Target, an Ig-like domain-containing protein from Haplochromini: MEVKDGEESIQLPFKSTGDLPDDIRVKWWRDDPEPMVMVHVYQNKSDQPDKQDEEYRGRTETSKKLLETGNLSLTLKHPTVSDTGRYRCRVDSRNIWREKTVLLKVGDQVWPFAHSL

Starting minibinder, 88 residues: MPLRRKRLSPEIKAFLRNAYEYYREERGLFENVSLEAFIEMVEVMVGNYGGDLRASKRADLRYARARGLSREEALSRFYVFEAVLEDL

Co-folded model of the target and the binder:
């Protein structure tokens, strides 16, 4: 996916079936360019900011209803060109293993969006 | 340095089976890799883990390639290895 620098936030898409078990672990990381960077960690029914690399702390969130809805999408706030890369998400529990890859490109020149809603 | 192998519990091996089956069924990976070989390769990396995951990634990818895994198979197995470390 491609986005322009200057967005307030973006979503890296990952949707699963709803009613996920409550022992789910969700991890987002960027594995290209190297080195690997821990982007977001959810486990034990909460976000784990101390397990994130510092450059992503305070800039990421997931749905507060991720278990019920299966919406595992990551909100990344204030994206810049330095956030360009290959992102992966692993979701697992005792009975589940699933993975998603999202290619993110953040451009440095932006044409304005207009939302007509 | 000699490779060690850490035997994993039946619960962790069941977890490895779930990941292995996901990659075979949904990604078409590991078609020429038995479940036993998949588990062995994870047990070896756990046995040689020095406590620094980023430092271990390069060694794990090299080991997986030497065992004949494609680049995508090696990366997928590395992420399974990481998940196993979180359970130990």
């Amino acid at each position: 996916m491609e986005v322009k620098d200057g967005e307030e936030s973006i979503q890296l898409p990952f949707k699963s079936t709803g009613d996920l078990p409550d022992d789910i672990r969700v991890k987002w990381w960027r594995d290209d360019p190297e080195p690997m960077v821990m982007v977001h960690v959810y486990q034990n029914k909460s976000d784990q900011p101390d397990k994130q690399d510092e450059e992503y702390r305070g800039r990421t969130e997931t749905s507060k209803k991720l278990l019920e809805t299966g919406n595992l999408s990551l909100t990344l706030k204030h994206p810049t060109v330095s956030d360009t890369g290959r992102y992966r998400c692993r979701v697992d529990s005792r009975n589940i293993w699933r993975e998603k890859t999202v290619l993110l490109k953040v451009g440095d020149q932006v044409w304005p969006f207009a939302h007509s809603l | 340095m000699p490779l060690r192998r850490k035997r994993l519990s039946p619960e962790i091996k069941a977890f490895l089976r779930n990941a292995y089956e996901y990659y075979r069924e949904e990604r078409g990976l590991f078609e020429n890799v038995s479940l036993e070989a998949f588990i062995e390769m994870v047990e070896v990396m756990v046995g040689n883990y020095g406590g620094d995951l980023r430092a271990s990634k390069r060694a794990d990818l090299r080991y997986a390639r030497a065992r004949g895994l494609s680049r995508e198979e090696a990366l997928s197995r590395f992420y399974v290895f990481e998940a196993v470390l979180e359970d130990l």

The site lay mainly on the target's strands. Binder helix 1 covered target Trp97 and Glu99, while helix 4 met target Trp29, Asp31 and the basic Arg25, Lys27, Arg88 and Arg90. All structures and effects on binding here were computed predictions, not measurements. Each design was made from the parent sequence, the best so far, and only improvements were carried forward.

The first design changed tyrosine 23 to leucine and glutamate 86 to methionine. The tyrosine had packed against and hydrogen-bonded to target Trp97 and Glu99, and the glutamate had paired with target Arg25, Lys27 and Arg90. The changes seemed to hurt predicted binding badly. No reliable pose emerged; losing either set of polar contacts could have been responsible.

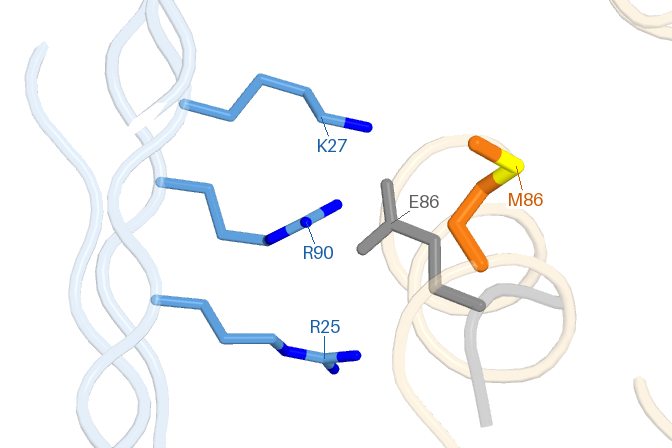
Glutamate 86 to methionine, overlaid on the parent pose near target Arg25, Lys27 and Arg90, with the old side chain gray, the new one orange and target residues blue. Only one of the repeated predictions is pictured each time, with dashes for its possible hydrogen bonds; a bond that most other predictions lack is treated as absent in the text.

Next came tyrosine 79 to lysine with glutamate 86 to glutamine. The tyrosine had touched target Trp29, Asp31 and Arg88, and the glutamate the same three basic residues. The variant was expected to bind far more weakly than the parent sequence. It could not be placed with confidence, perhaps because both changes made helix 4 more positive opposite a basic surface.

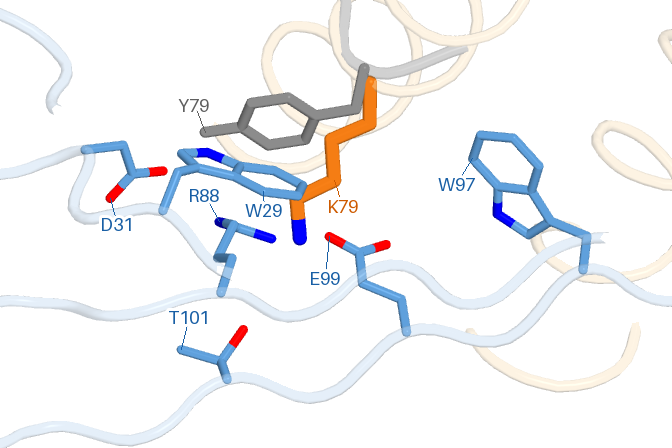
Tyrosine 79 to lysine, overlaid on the parent pose near target Trp29, Asp31 and Arg88.

Tyrosine 79 to methionine replaced a ring that had lain against target Trp29 and Arg88, with hydrogen bonds to Trp29 and Asp31. For predicted binding, the change was highly beneficial, and it was kept. Methionine nestled among target Trp29, Arg88, Arg90 and Trp97, its backbone hydrogen-bonding to Arg90. A flexible, nonpolar chain probably fitted better between the tryptophan rings and arginine stems.

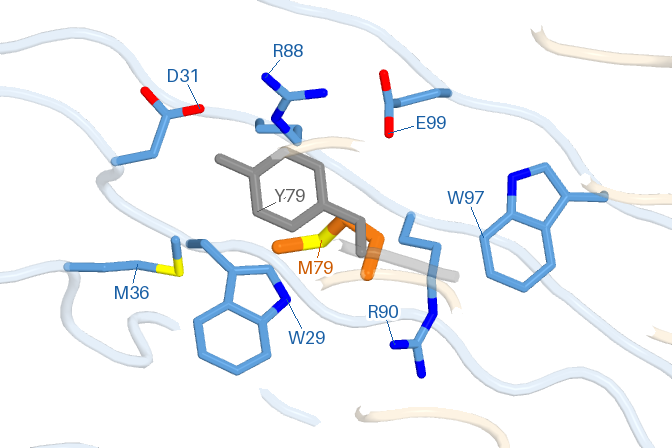
Tyrosine 79 to methionine, among target Trp29, Arg88, Arg90 and Trp97.

Leucine 75 to alanine shortened a side chain that had grazed target Asp31, Met36, Arg86 and Arg88. The modelled variant engaged the target less strongly than the parent sequence did. Alanine only brushed target Arg88, and binder Arg71 lost its salt bridge to target Asp32. Even loose filling of this space may have steadied the neighbouring contacts.

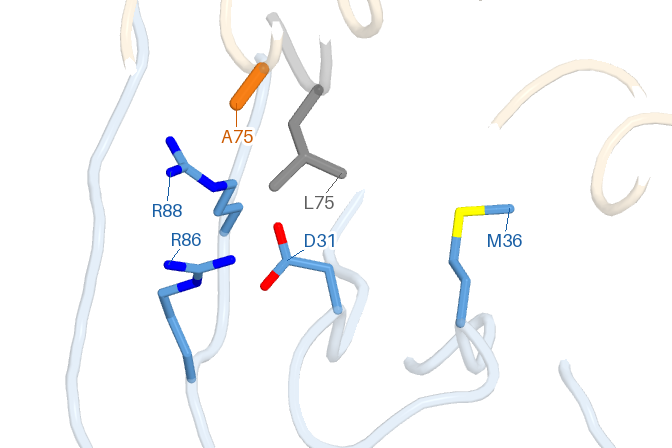
Leucine 75 to alanine, near target Asp31, Met36, Arg86 and Arg88.

Leucine 75 to threonine was paired with alanine 83 to serine. The leucine had made only those glancing contacts, while the alanine had touched target Trp97 and bonded through its backbone to Arg25. The computed result was an improvement on the parent sequence, and both changes were kept. Threonine hydrogen-bonded to target Asp31 and Arg88 and rested against Met36; serine bonded to target Arg90. Small hydroxyl groups likely suited these charged surroundings, though this design could not divide the credit.

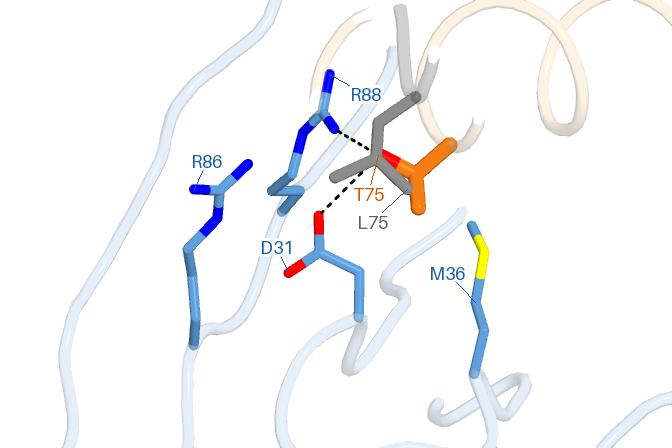
Leucine 75 to threonine, near target Asp31, Met36 and Arg88.

Arginine 71 to glutamate reversed a charge that had paired with target Asp32 and Glu34, alongside a hydrogen bond to the Asp31 backbone. What this did, basically, was reduce predicted binding sharply. Glutamate lost those contacts and sat near target Glu34, which presumably repelled it.

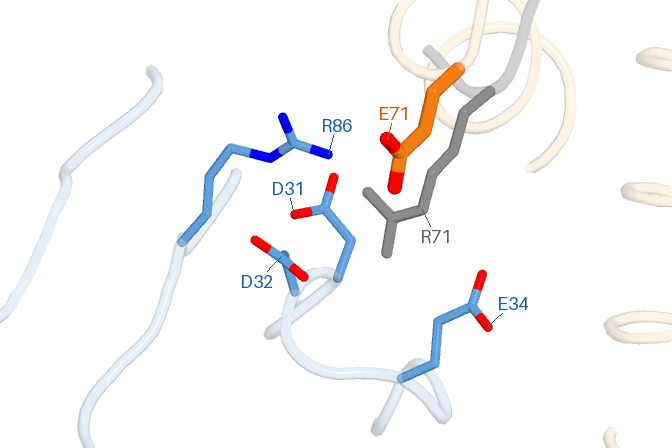
Arginine 71 to glutamate, beside target Asp31, Asp32 and Glu34.

Methionine 79 to isoleucine came with serine 83 to lysine. The methionine had contacted target Trp29, Met36 and Arg88, and both residues had hydrogen-bonded to target Arg90. The pair seemed to do great harm to modelled binding. Isoleucine still packed, but both hydrogen bonds disappeared, and lysine paired with target Asp92 while approaching Arg25. Either the stiffer, branched isoleucine or repulsion of the lysine could have been costly.

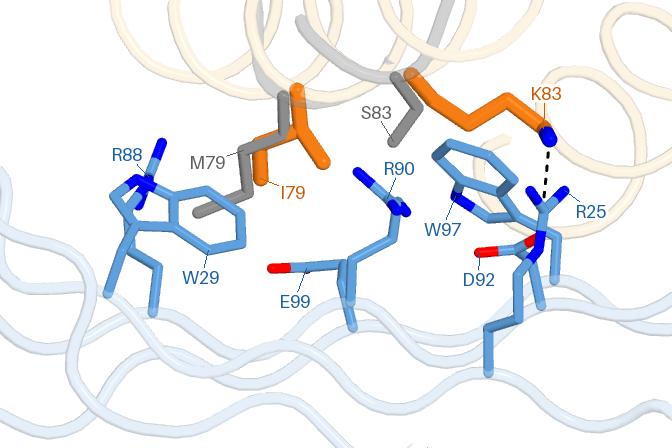
Methionine 79 to isoleucine and serine 83 to lysine, with the old binder overlaid on the new pose near target Arg25, Trp29, Arg90 and Asp92.

Glutamate 72 to phenylalanine replaced the salt-bridge partner of target Arg86. The variant was predicted to bind on par with the parent sequence and was not kept. The ring lay against target Arg86 and Arg88, and its backbone bonded to Arg88, plausibly offsetting the lost charge pair.

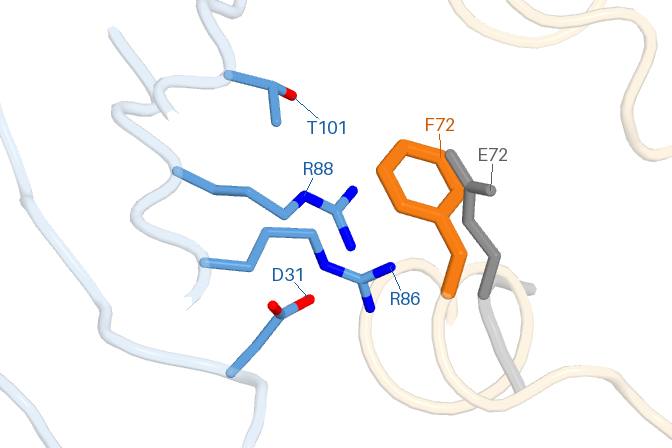
Glutamate 72 to phenylalanine, beside target Arg86 and Arg88.

Arginine 71 to histidine altered the residue bridging target Asp32 and Glu34. For computed binding, the change was about neutral, and arginine stayed. Histidine retained the hydrogen bond to the target Asp31 backbone and leaned on Glu34. The salt bridges thus appeared dispensable, provided other contacts remained and no negative charge came in.

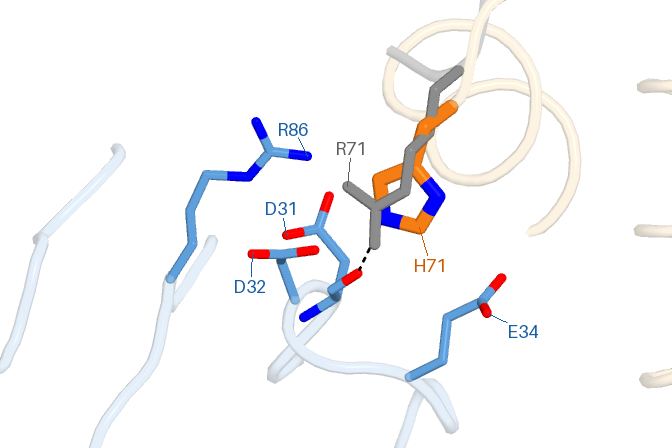
Arginine 71 to histidine, beside target Asp31, Asp32 and Glu34.

Threonine 75 to aspartate was combined with glutamate 82 to glutamine. The threonine had bonded to target Asp31 and Arg88; the glutamate had paired with target Lys27 and touched Trp29. As modelled, the variant engaged the target far less strongly than the parent sequence did. The binder shifted, leaving both new residues scarcely in contact. An acid facing target Asp31 and the missing salt bridge were both plausible causes.

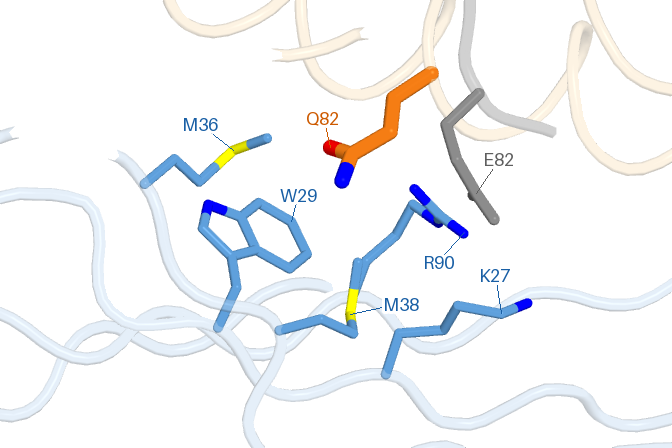
Glutamate 82 to glutamine, near target Lys27, Trp29, Met36 and Arg90.

Glutamate 72 to arginine accompanied glutamate 86 to aspartate. The former had paired with target Arg86, the latter with target Arg25, Lys27 and Lys51. The prediction was a large regression from the parent sequence. In a shifted pose, arginine found no stable partner, and aspartate paired with target Lys27 and Arg90. Added positive charge near a basic patch, or the acid's shorter reach, may have displaced the binder.

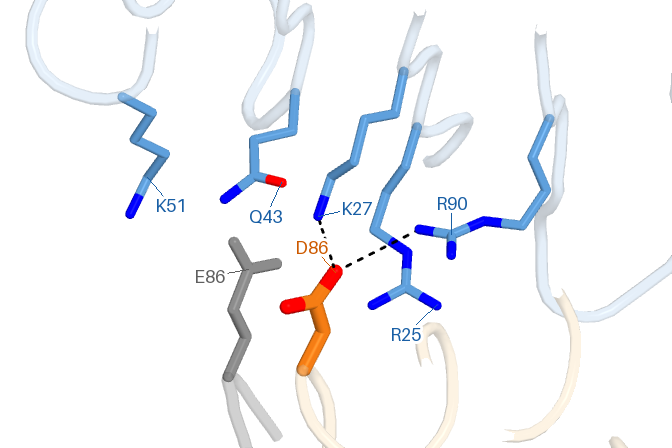
Glutamate 86 to aspartate, near target Arg25, Lys27, Lys51 and Arg90.

Tyrosine 22 to asparagine replaced a helix 1 residue that had lain across target Trp97, Arg98 and Glu99 and bonded to the Glu99 backbone. In essence, it boosted predicted binding, and it was kept. Asparagine touched only target Trp97, but binder Arg27 gained a hydrogen bond to target Thr101, and binder Arg54 a salt bridge to target Asp53. The local contacts did not explain the gain; a smaller residue perhaps let the helices settle differently.

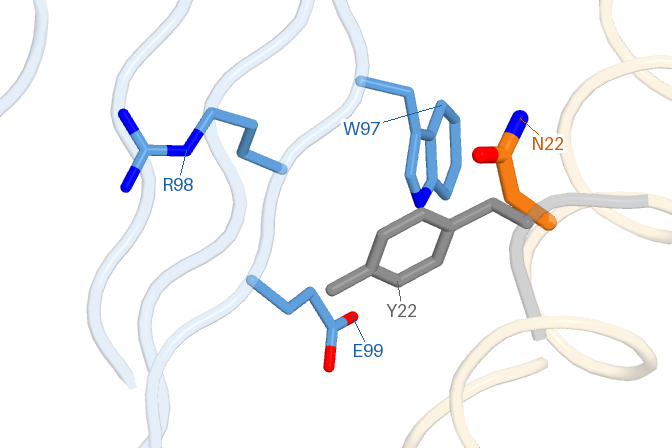
Tyrosine 22 to asparagine, beside target Trp97, Arg98 and Glu99.

Alanine 19 to valine enlarged a side chain resting on target Trp97. The change seemed to hurt computed binding severely. Valine touched the same ring, so the contacts offered no explanation, although branching next to the backbone generally suits a helix less well than alanine does.

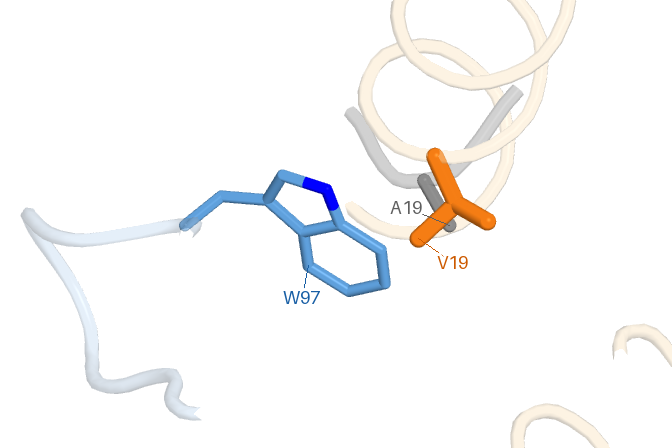
Alanine 19 to valine, beside target Trp97.

Lysine 57 to glutamate, in helix 3, replaced a residue that had bonded to the target Met36 backbone and paired with Asp53. The variant was expected to bind much more weakly than the parent sequence. Glutamate merely skimmed target Met36, probably because it could neither donate that hydrogen bond nor pair with an acid.

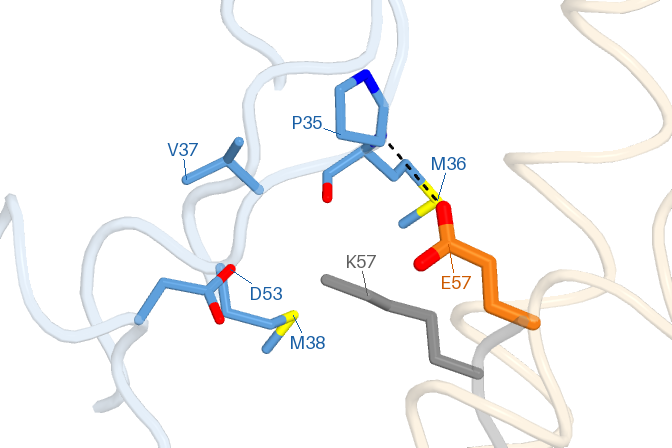
Lysine 57 to glutamate, near target Met36 and Asp53.

Asparagine 22 to leucine came with serine 76 to aspartate. The asparagine had touched target Trp97, and the serine had hydrogen-bonded to target Arg88. For predicted binding, the combination was detrimental. Leucine still touched target Trp97, while aspartate paired with target Arg88 but lay near Asp31 and Glu99. Repulsion may have outweighed the new salt bridge, though neither change was tested alone.

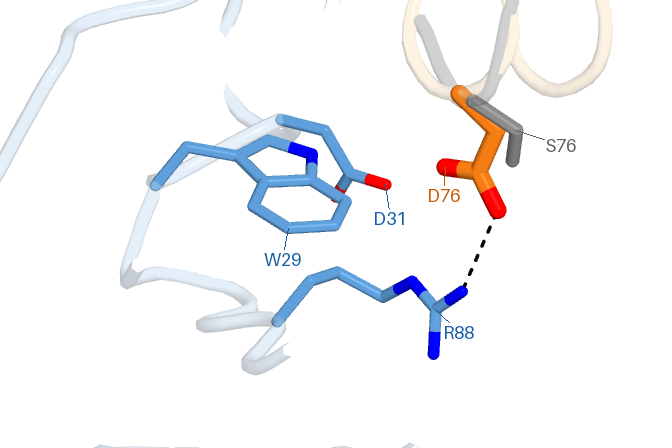
Serine 76 to aspartate, near target Trp29, Asp31 and Arg88.

Alanine 19 to tyrosine put a ring where a methyl group had met target Trp97. The modelled variant engaged the target less strongly than the parent sequence did. Tyrosine hydrogen-bonded to target Arg25 and Asp92 and pressed against Arg90 and Trp97, but binder Phe15 and Tyr23 lost packing contacts. Its bulk likely disturbed these neighbours, with the new bonds perhaps making it less costly than valine.

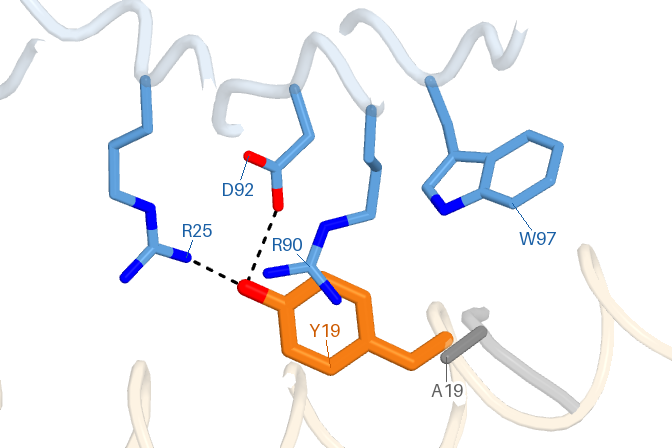
Alanine 19 to tyrosine, among target Arg25, Arg90, Asp92 and Trp97.

Lysine 57 to tyrosine exchanged the partner of target Asp53 and the Met36 backbone for an aromatic residue. The computed outcome was a steep regression from the parent sequence. The ring lay against target Pro35 and Met36, but packing apparently could not replace the two polar links.

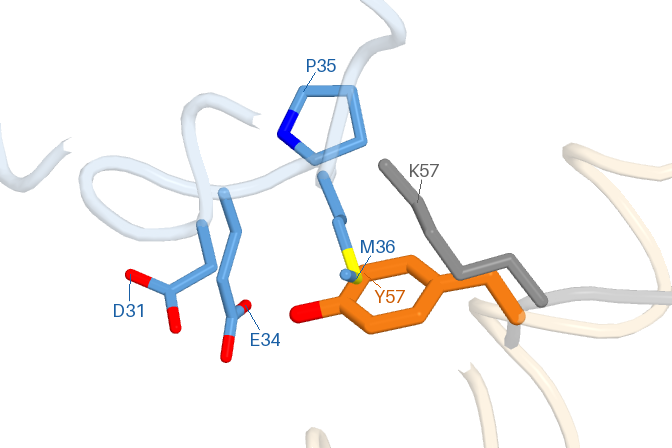
Lysine 57 to tyrosine, with the old binder overlaid on the new pose near target Pro35 and Met36.

Lysine 57 to aspartate put a short acid in place of the same link to target Met36 and Asp53. Its effect, basically, was to reduce predicted binding greatly. Aspartate held no lasting target contact, again suggesting that lysine's reach and positive charge mattered.

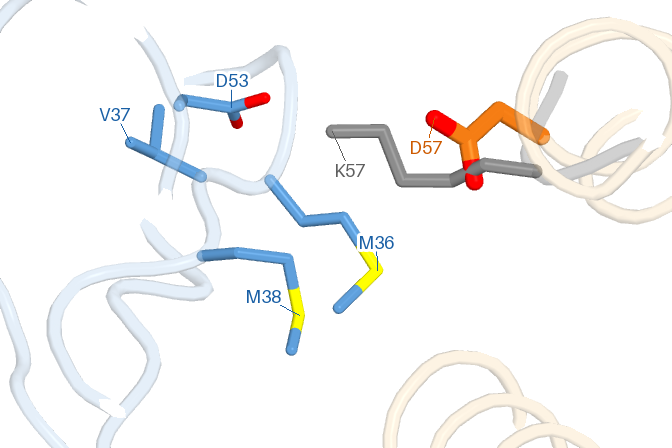
Lysine 57 to aspartate, near target Met36 and Asp53.

Threonine 75 to leucine restored the starting residue where threonine had bonded to target Asp31 and touched Met36. The change seemed to hurt modelled binding. Leucine rested on target Asp31 without a hydrogen bond, suggesting that the hydroxyl contributed in its own right, since binder Ser83 was still present.

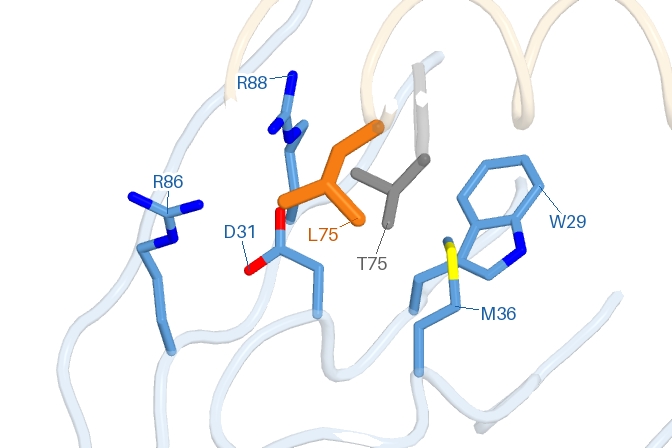
Threonine 75 to leucine, near target Asp31, Met36 and Arg88.

The best design carried tyrosine 22 to asparagine, leucine 75 to threonine, tyrosine 79 to methionine and alanine 83 to serine. It was predicted to bind far better than the start, with a confidently modelled interface.

Final sequence: MPLRRKRLSPEIKAFLRNAYENYREERGLFENVSLEAFIEMVEVMVGNYGGDLRASKRADLRYARARGLSREEATSRFMVFESVLEDL

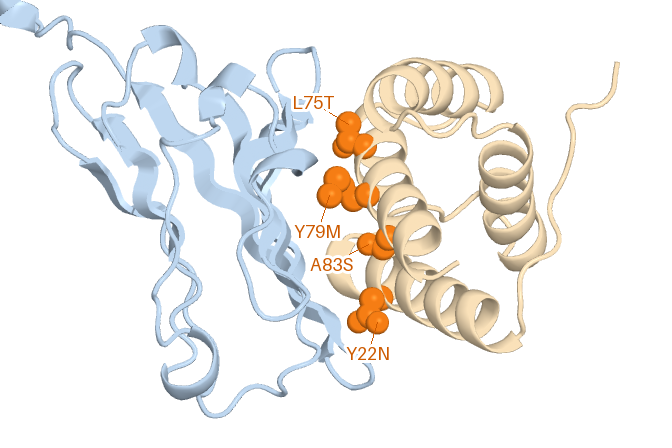
The final complex, with the target pale blue, the binder pale orange and side chains that differ from the start as orange spheres.

Overall, the predictions favored a flexible, nonpolar binder Met79 against target Trp29, flanked by small hydroxyl residues: Thr75 facing target Asp31 and, less certainly, Ser76 and Ser83 facing target Arg88 and Arg90. Over target Trp97, they preferred compact binder Ala19 and Asn22, alongside aromatic Phe15 and Tyr23.

Around this core, they favored complementary charges, most clearly binder Lys57 reaching target Asp53 and the Met36 backbone. Binder Glu82 and Glu86 probably suited target Lys27 and Lys51, though neither was changed alone. Histidine at binder position 71 and phenylalanine at 72 were tolerated. The predictions argued against larger residues at 19, acids at 57 or 71, tyrosine at 57, and alanine or leucine at 75. Paired changes also cautioned against acids at 75 or 76 and added positive charge facing the target's arginines.